User: The target is a DUF6602 domain-containing protein from Bacillota.

Target sequence: MLRWVDVEKTFSKKCLQERFQMLEFVTGFIAWANHQSPQCDIIVCRKNFYRRQLAGDIFLVEPNDCIMVIEVKGNATLDDLTETIEKNKFFQLHDETKHIKLAMFAFKTRIGKQRLYKEFGYKYDRSTKGYIQERLPEEKTLDYFVCLHRESLNSSARDKQVFFLKDGQDRQFYVLDNHFPIMQNFSRLIQSLQN

Starting binder sequence: MKILSDEEIKERVEKFLKENPNATIEEFEKFVEEIKKRITLEQAQYAFGAYIQHVLINAPHEQRPERYRKAYEKAEKFLKKLAKEQQ

Modelled complex:
């Protein structure tokens, strides 16, 4: 059952576990009453939570113990983004899972800069030669998107990394880009969610 | 004249933000300025990223767009100047 996608998810969990000793990182499903989530690549849980092993390292966990879900992609596509947004929509439909933040973590993507920014509410304005922020419908969002290496034929090295963060009340995304160390900032975000 | 470790920078930044949760970007710039000879460009980049993230998570909702824009602009300017000074 090992695929190169599974290797990336396993590596990501190991790196997170080594960095965050007060958290637990598991693969599996979030379940409550008569509901069960789609499969989650990485569920970020409080330490000492109850879990049930289903098969191998696939676990069943309760929503109250979950802080965040991270979907991992080696090379993210627009379809991957859409699927993750649909997963977030599922979490937002239920009071038990509304508190769970949803992130997509991509090692790389071939989505172009303008198209990627558009998916997060940034429309390029040719008259100002800059981006204009627009609100997105809640059902078309997730909480965080991280990409370590945005690949493009015309992209400069300075545009390779990106981190989008949603402000839940305004449904607006803010961006940190290659001027900042994205992995360290994402790690800081995870740390802040423990409180 | 020793460069601070990554762990030391993280600790100092978190302490500053905890003790000064409403700090303006100008106040945060002063904090970074005071240690700039002891940090790398990457560590300074981390510090300003952490400040901006702090604003986006903790500031009053209505203040976030303007504070983000101002902080981003000033951080870019500070980091560009620091990069030239360390060449």
């Amino acid at each position: 059952m090992l695929r190169w996608v599974d290797v990336e998810k396993t590596f990501s969990k190991k790196c997170l576990q080594e960095r965050f000793q007060m958290l637990e990182f598991v693969t599996g499903f979030i379940a409550w009453a008569n509901h069960q989530s789609p499969q989650c690549d990485i569920i970020v849980c409080r330490k000492n939570f109850y879990r049930r092993q289903l098969a191998g390292d696939i676990f069943l966990v309760e929503p109250n113990d979950c802080i965040m879900v991270i979907e991992v992609k080696g090379n993210a596509t627009l379809d991957d983004l859409t699927e993750t947004i649909e997963k977030n929509k599922f979490f937002q439909l239920h009071d038990e899972t509304k508190h769970i933040k949803l992130a997509m973590f991509a090692f790389k993507t071939r989505i172009g800069k303008q198209r990627l920014y558009k998916e997060f509410g940034y429309k390029y304005d040719r008259s100002t030669k800059g981006y204009i922020q627009e609100r997105l419908p809640e059902e078309k969002t997730l909480d965080y998107f991280v990409c370590l290496h945005r690949e493009s034929l015309n992209s400069s090295a300075r545009d390779k990394q990106v981190f989008f963060l949603k402000d839940g009340q305004d449904r607006q995304f803010y961006v940190l880009d290659n001027h900042f160390p994205i992995m360290q900032n994402f790690s800081r975000l995870i740390q802040s969610l423990q409180n | 004249m020793k460069i601070l470790s990554d762990e030391e920078i993280k600790e100092r930044v978190e302490k500053f933000l905890k003790e000064n949760p409403n700090a303006t970007i100008e106040e945060f710039e002063k904090f970074v300025e005071e240690i700039k000879k002891r940090i790398t460009l990457e560590q300074a980049q981390y510090a300003f990223g952490a400040y901006i993230q702090h604003v986006l998570i903790n500031a009053p909702h209505e203040q976030r767009p303007e504070r983000y824009r101002k902080a981003y602009e000033k951080a870019e300017k500070f980091l560009k100047k620091l990069a030239k000074e360390q060449q």

All structures and effects here are computed predictions, not experimental measurements.

In the first round, what does H61R do in the binder's helix 4?

Reply: H61R is predicted to destabilize the complex. The histidine hydrogen-bonds to target D167 and rests against D167, Q169 and D170. Arginine makes a salt bridge to D167, but of that packing it keeps only Q169. The histidine's fit may matter more than the added charge, and the starting design remains the current lead.

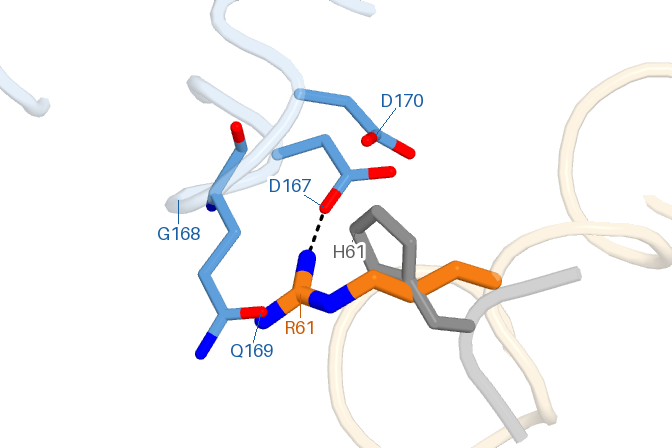
H61R beside target D167, G168, Q169 and D170, with the old side chain gray, the new one orange and target residues blue. Throughout, dashed lines are the polar contacts of just the one model drawn; the text follows the consensus of the predictions, so the two can differ.

User: What about H61Y at the same position?

Reply: H61Y is predicted to destabilize the complex severely. The variant cannot be placed reliably on the target, so its contacts are unknown. The larger ring may not fit where histidine meets target D167. H61 stays.

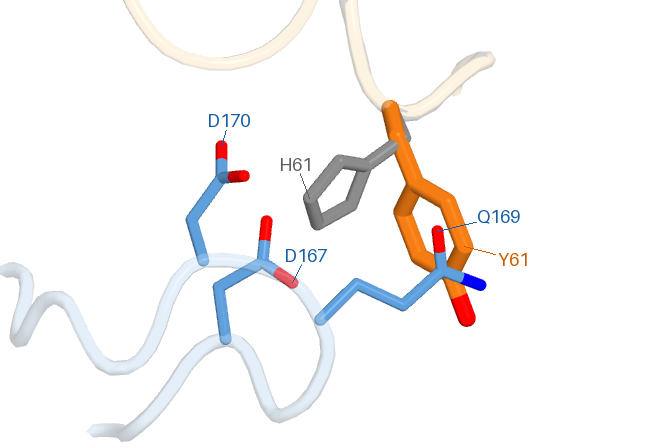
H61Y laid onto the earlier design's pose, near target D167, Q169 and D170.

User: How does Q45E/Q53M in helix 3 fare?

Reply: This pair is predicted to stabilize the complex and becomes the current lead. Binder E45 trades a hydrogen bond to the backbone of target H179 for a salt bridge with R158, while still lying against H179. Binder M53 gives up glutamine's hydrogen bonds to target N185 and R188 but reaches F163 and L165, a hydrophobic patch suited to a flexible, nonpolar side chain.

Nearby, binder Y46 gains a hydrogen bond to target R188, and binder I57 settles against target R188 and S192. Neither mutation can be credited alone.

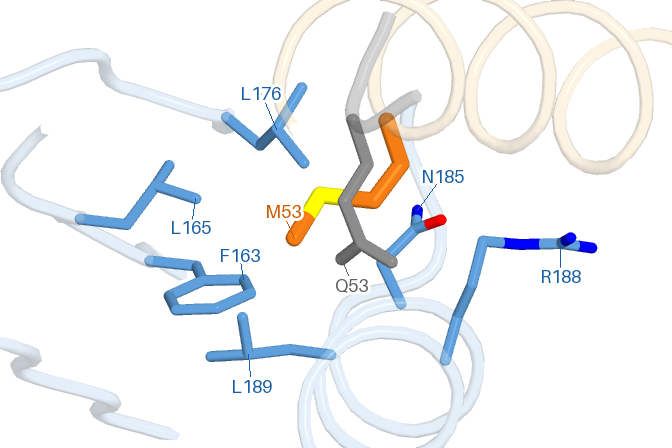
Q53M among target F163, L165, L176, N185, R188 and L189.

User: What happens with Y46F in helix 3?

Reply: The prediction is that Y46F destabilizes the complex. Phenylalanine still touches target P181 and Q184, but lacks the hydroxyl that bonds to R188. That loss is the likely cause, and tyrosine is kept.

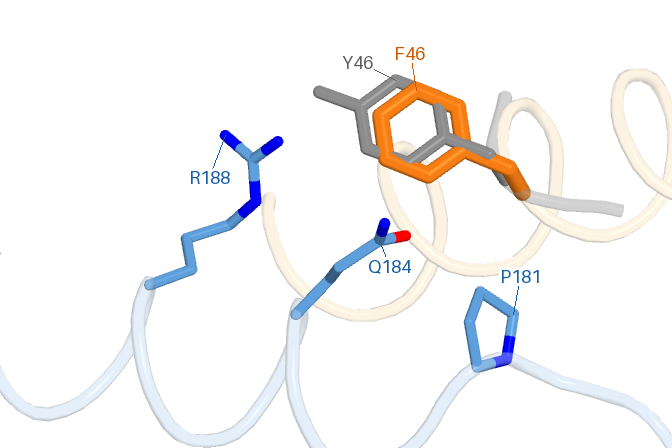
Y46F with target P181, Q184 and R188.

User: And I57L, further along that helix?

Reply: I57L is predicted to leave stability about the same. Leucine keeps the contacts with target R188 and S192 and adds L189 to no clear benefit, suggesting that either aliphatic shape fits. The current lead retains I57.

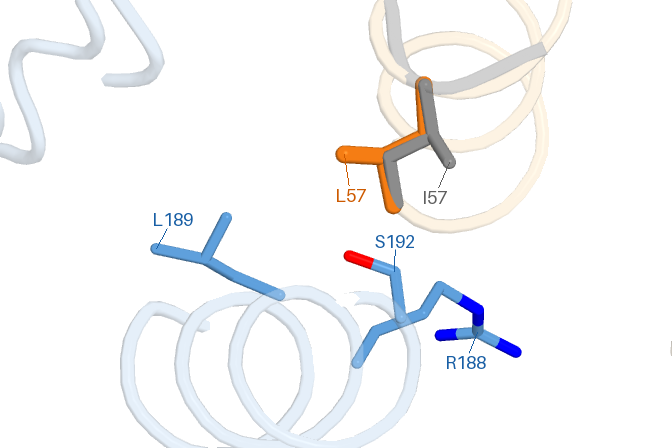
I57L beside target R188, L189 and S192.

User: The next round is E42M/A75L. What is its effect?

Reply: Together they are predicted to destabilize the complex greatly, so neither is kept. Beforehand, binder E42 in helix 3 has no consistent target contact, and A75 in helix 4 sits against target F180. Leucine might crowd that ring, but with no dependable bound structure, the contacts cannot show which mutation is responsible.

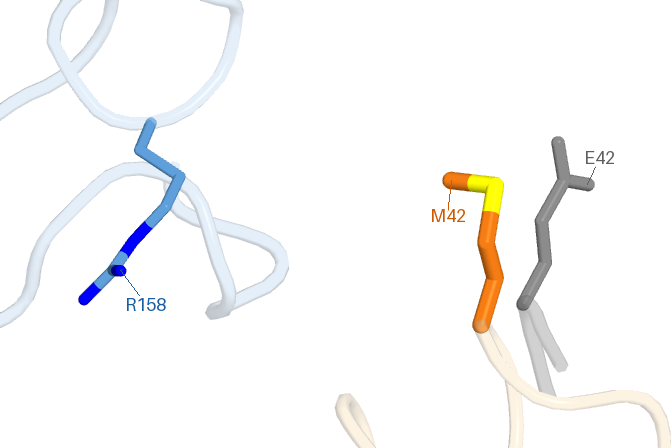
E42M with target R158.

User: What does G49S do in helix 3?

Reply: G49S is predicted to destabilize the complex. Glycine only grazes target F180 and N185, whereas serine presses against F180 and P181 and hydrogen-bonds to N185. Meanwhile, binder L79 loses its contact with target H179. Even a small side chain here may shift how the binder sits, so G49 stays.

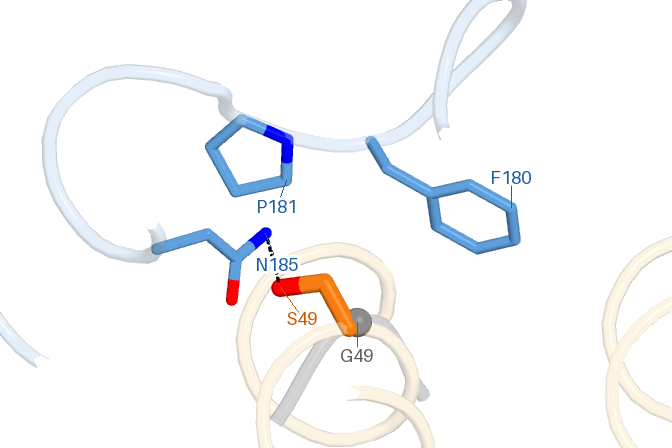
G49S near target F180, P181 and N185.

User: How does M53Y compare with the current lead?

Reply: A large destabilization is predicted for M53Y. Tyrosine adds contacts with target L176 and L189, including a hydrogen bond to the L189 backbone, but loses F163. Binder I57 also comes away from target R188 and S192, and binder H61 stops packing against target D167. The rigid ring seems to fit at its neighbors' expense. Methionine is retained.

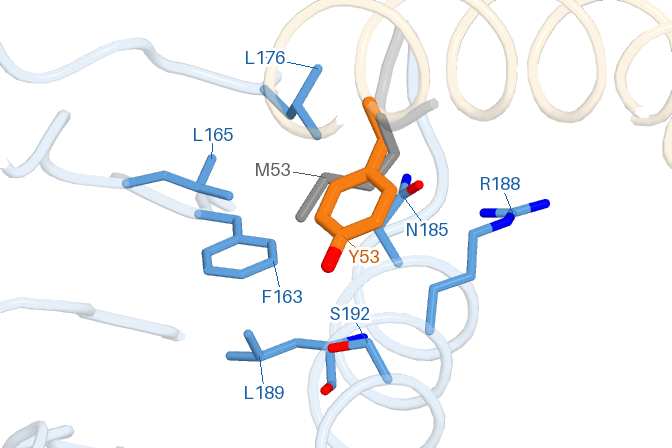
M53Y among target F163, L165, L176, N185, R188, L189 and S192.

User: And E14Q/M53R?

Reply: This combination is predicted to strongly destabilize the complex and is dropped. No trustworthy binding arrangement emerges. E14Q, in helix 1, removes the charge that pairs with target R188, while M53R would put a positive charge near that arginine and the hydrophobic patch. Either change could contribute.

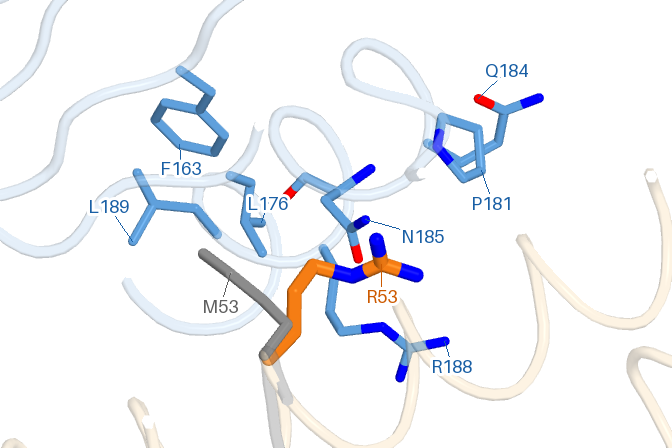
M53R laid onto the earlier design's pose, with target residues including F163, L176, N185, R188 and L189.

User: What comes of Y72N/A75V in helix 4?

Reply: The pair is predicted to destabilize the complex. Binder Y72 hydrogen-bonds to target D177 and leans on F180; the shorter asparagine loses the bond and hardly reaches the ring. Binder V75 touches F180 as alanine does, while binder I52 loses target L176. Removing the tyrosine is a plausible cause, though this round does not isolate it. Neither mutation is carried forward.

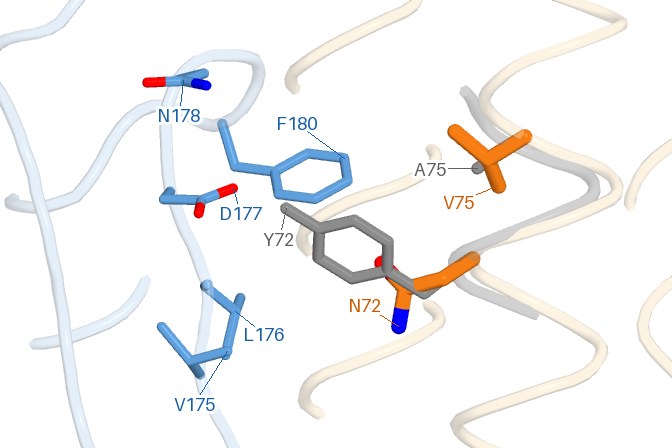
Y72N/A75V beside target V175, L176, D177, N178 and F180.

User: What about A50E in helix 3?

Reply: A50E is predicted to stabilize the complex. Alanine only brushes target N185 and R188, while glutamate reaches R188 with a salt bridge. That pairing apparently outweighs the loss of binder Y46's hydrogen bond and binder M53's packing with the same arginine. A50E joins the current lead.

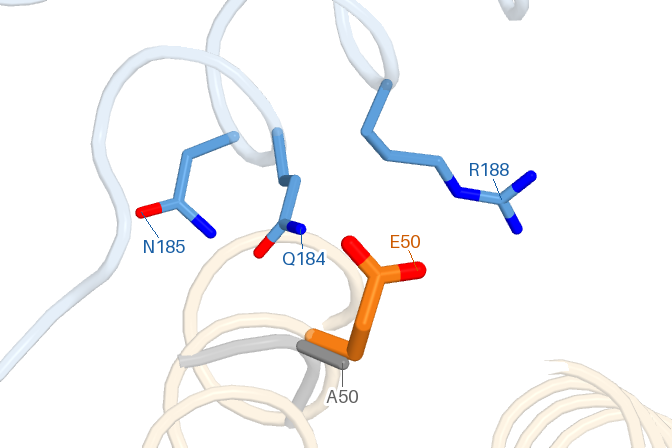
A50E with target Q184, N185 and R188.

User: How does R64K/L79F in helix 4 turn out?

Reply: Stabilization of the complex is predicted, and both mutations enter the current lead. Binder K64 preserves the salt bridge to target D167 and also lies against Y174. Binder F79 keeps leucine's contact with target H179 and extends to F180, a natural partner for an aromatic ring. Binder D6 and Y46 also pick up target L2. The added packing probably helps, but each mutation's share is unknown.

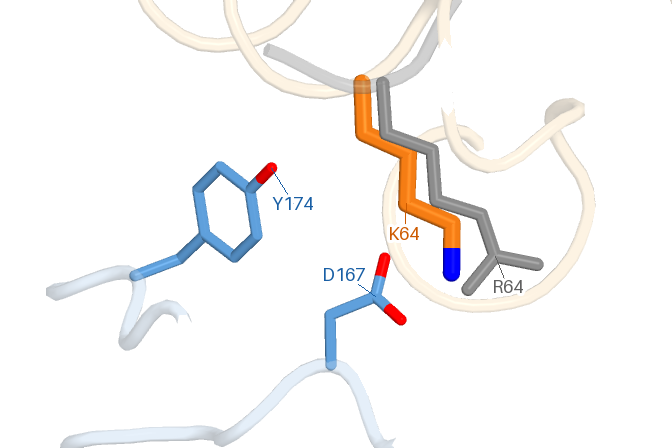
R64K beside target D167 and Y174.

User: What does E76Q do in the same helix?

Reply: Predicted stability is essentially unchanged by E76Q. Glutamate rests against target H179, while glutamine instead hydrogen-bonds to the N178 backbone, and binder L56 gains contact with target L165. These changes may offset one another. The current lead keeps E76.

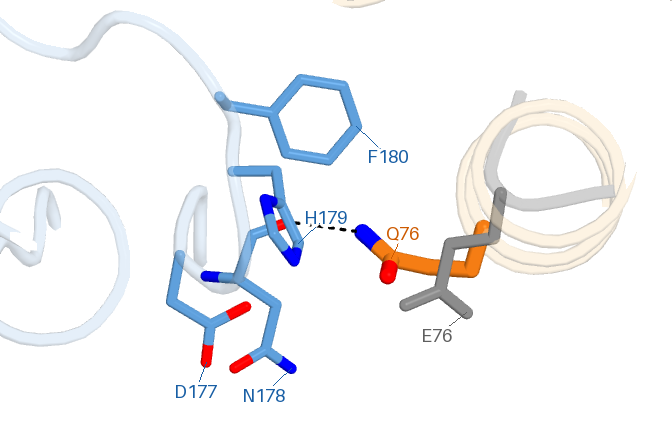
E76Q near target D177, N178, H179 and F180.

User: And E50A, which restores the original alanine?

Reply: The reversal is predicted to destabilize the complex. The salt bridge to target R188 disappears, as do binder E45's bridge to target R158 and the contacts of binder D6 and Y46 with target L2. Y46 regains target P181, apparently too little to compensate. E50 stays, consistent with the A50E round.

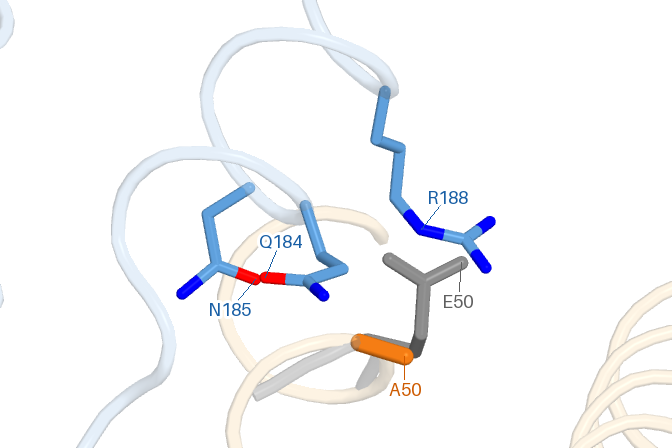
E50A with target Q184, N185 and R188.

User: What is the result of G49Y/L56V in helix 3?

Reply: These mutations are predicted to destabilize the complex sharply and are not adopted. The variant has no reliable placement on the target. Given the G49S result, tyrosine may be too bulky beside target F180 and N185, but shortening binder L56 could also cost its contact with target Y174.

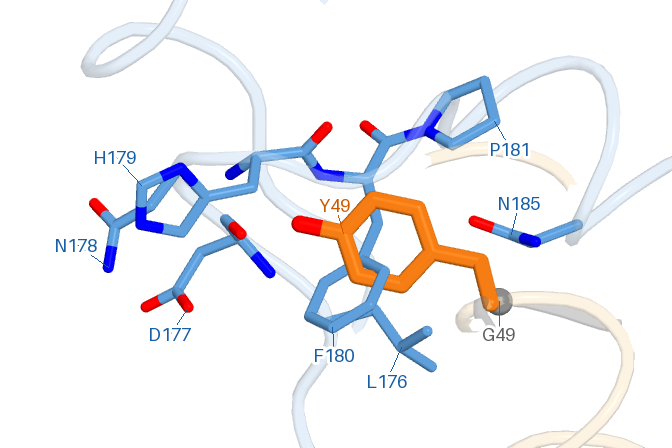
G49Y laid onto the earlier design's pose, near target L176 through P181 and N185.

User: Which design comes out best overall?

Reply: It is the one carrying Q45E/A50E/Q53M/R64K/L79F. Its complex is predicted to be far more stable than the starting one, with a confidently modelled interface.

Final binder sequence: MKILSDEEIKERVEKFLKENPNATIEEFEKFVEEIKKRITLEQAEYAFGEYIMHVLINAPHEQKPERYRKAYEKAEKFFKKLAKEQQ

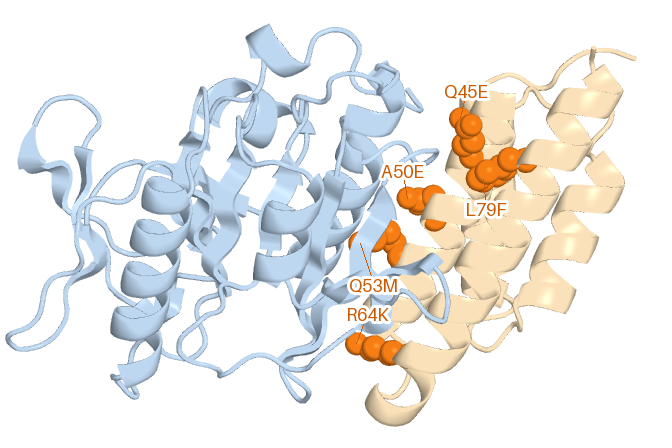
The whole final complex, with the target pale blue, the binder pale orange and side chains that differ from the start as orange spheres.

User: What does this target want from a binder?

Reply: The predictions favor a nonpolar center bordered by complementary charges, presented mainly by helices 3 and 4. At the center, a flexible methionine at binder position 53 meets target F163, L165, L176 and L189. Binder I52, Y72, A75 and F79 gather around target F180, while binder L56, K64 and Y68 cover target Y174.

At the border, they favor acidic side chains facing the target's arginines: binder E14 and E50 at R188, E45 at R158, and E42 and E45 at R3. E50 has the clearest support, since it is changed alone in both directions. Target D167 is well served by binder H61 and K64. Tyrosine is preferred to phenylalanine at binder position 46, although that comparison precedes A50E, after which its hydrogen bond is gone. Binder positions 57 and 76 tolerate the conservative changes tried.

The predictions argue against adding a side chain at binder position 49, putting tyrosine at 53, or replacing H61 with arginine or tyrosine. Arginine at 53, a short residue at 72 and larger ones at 75 also look unfavorable, though only paired mutations support this. New contacts at one position are best weighed against what they displace elsewhere.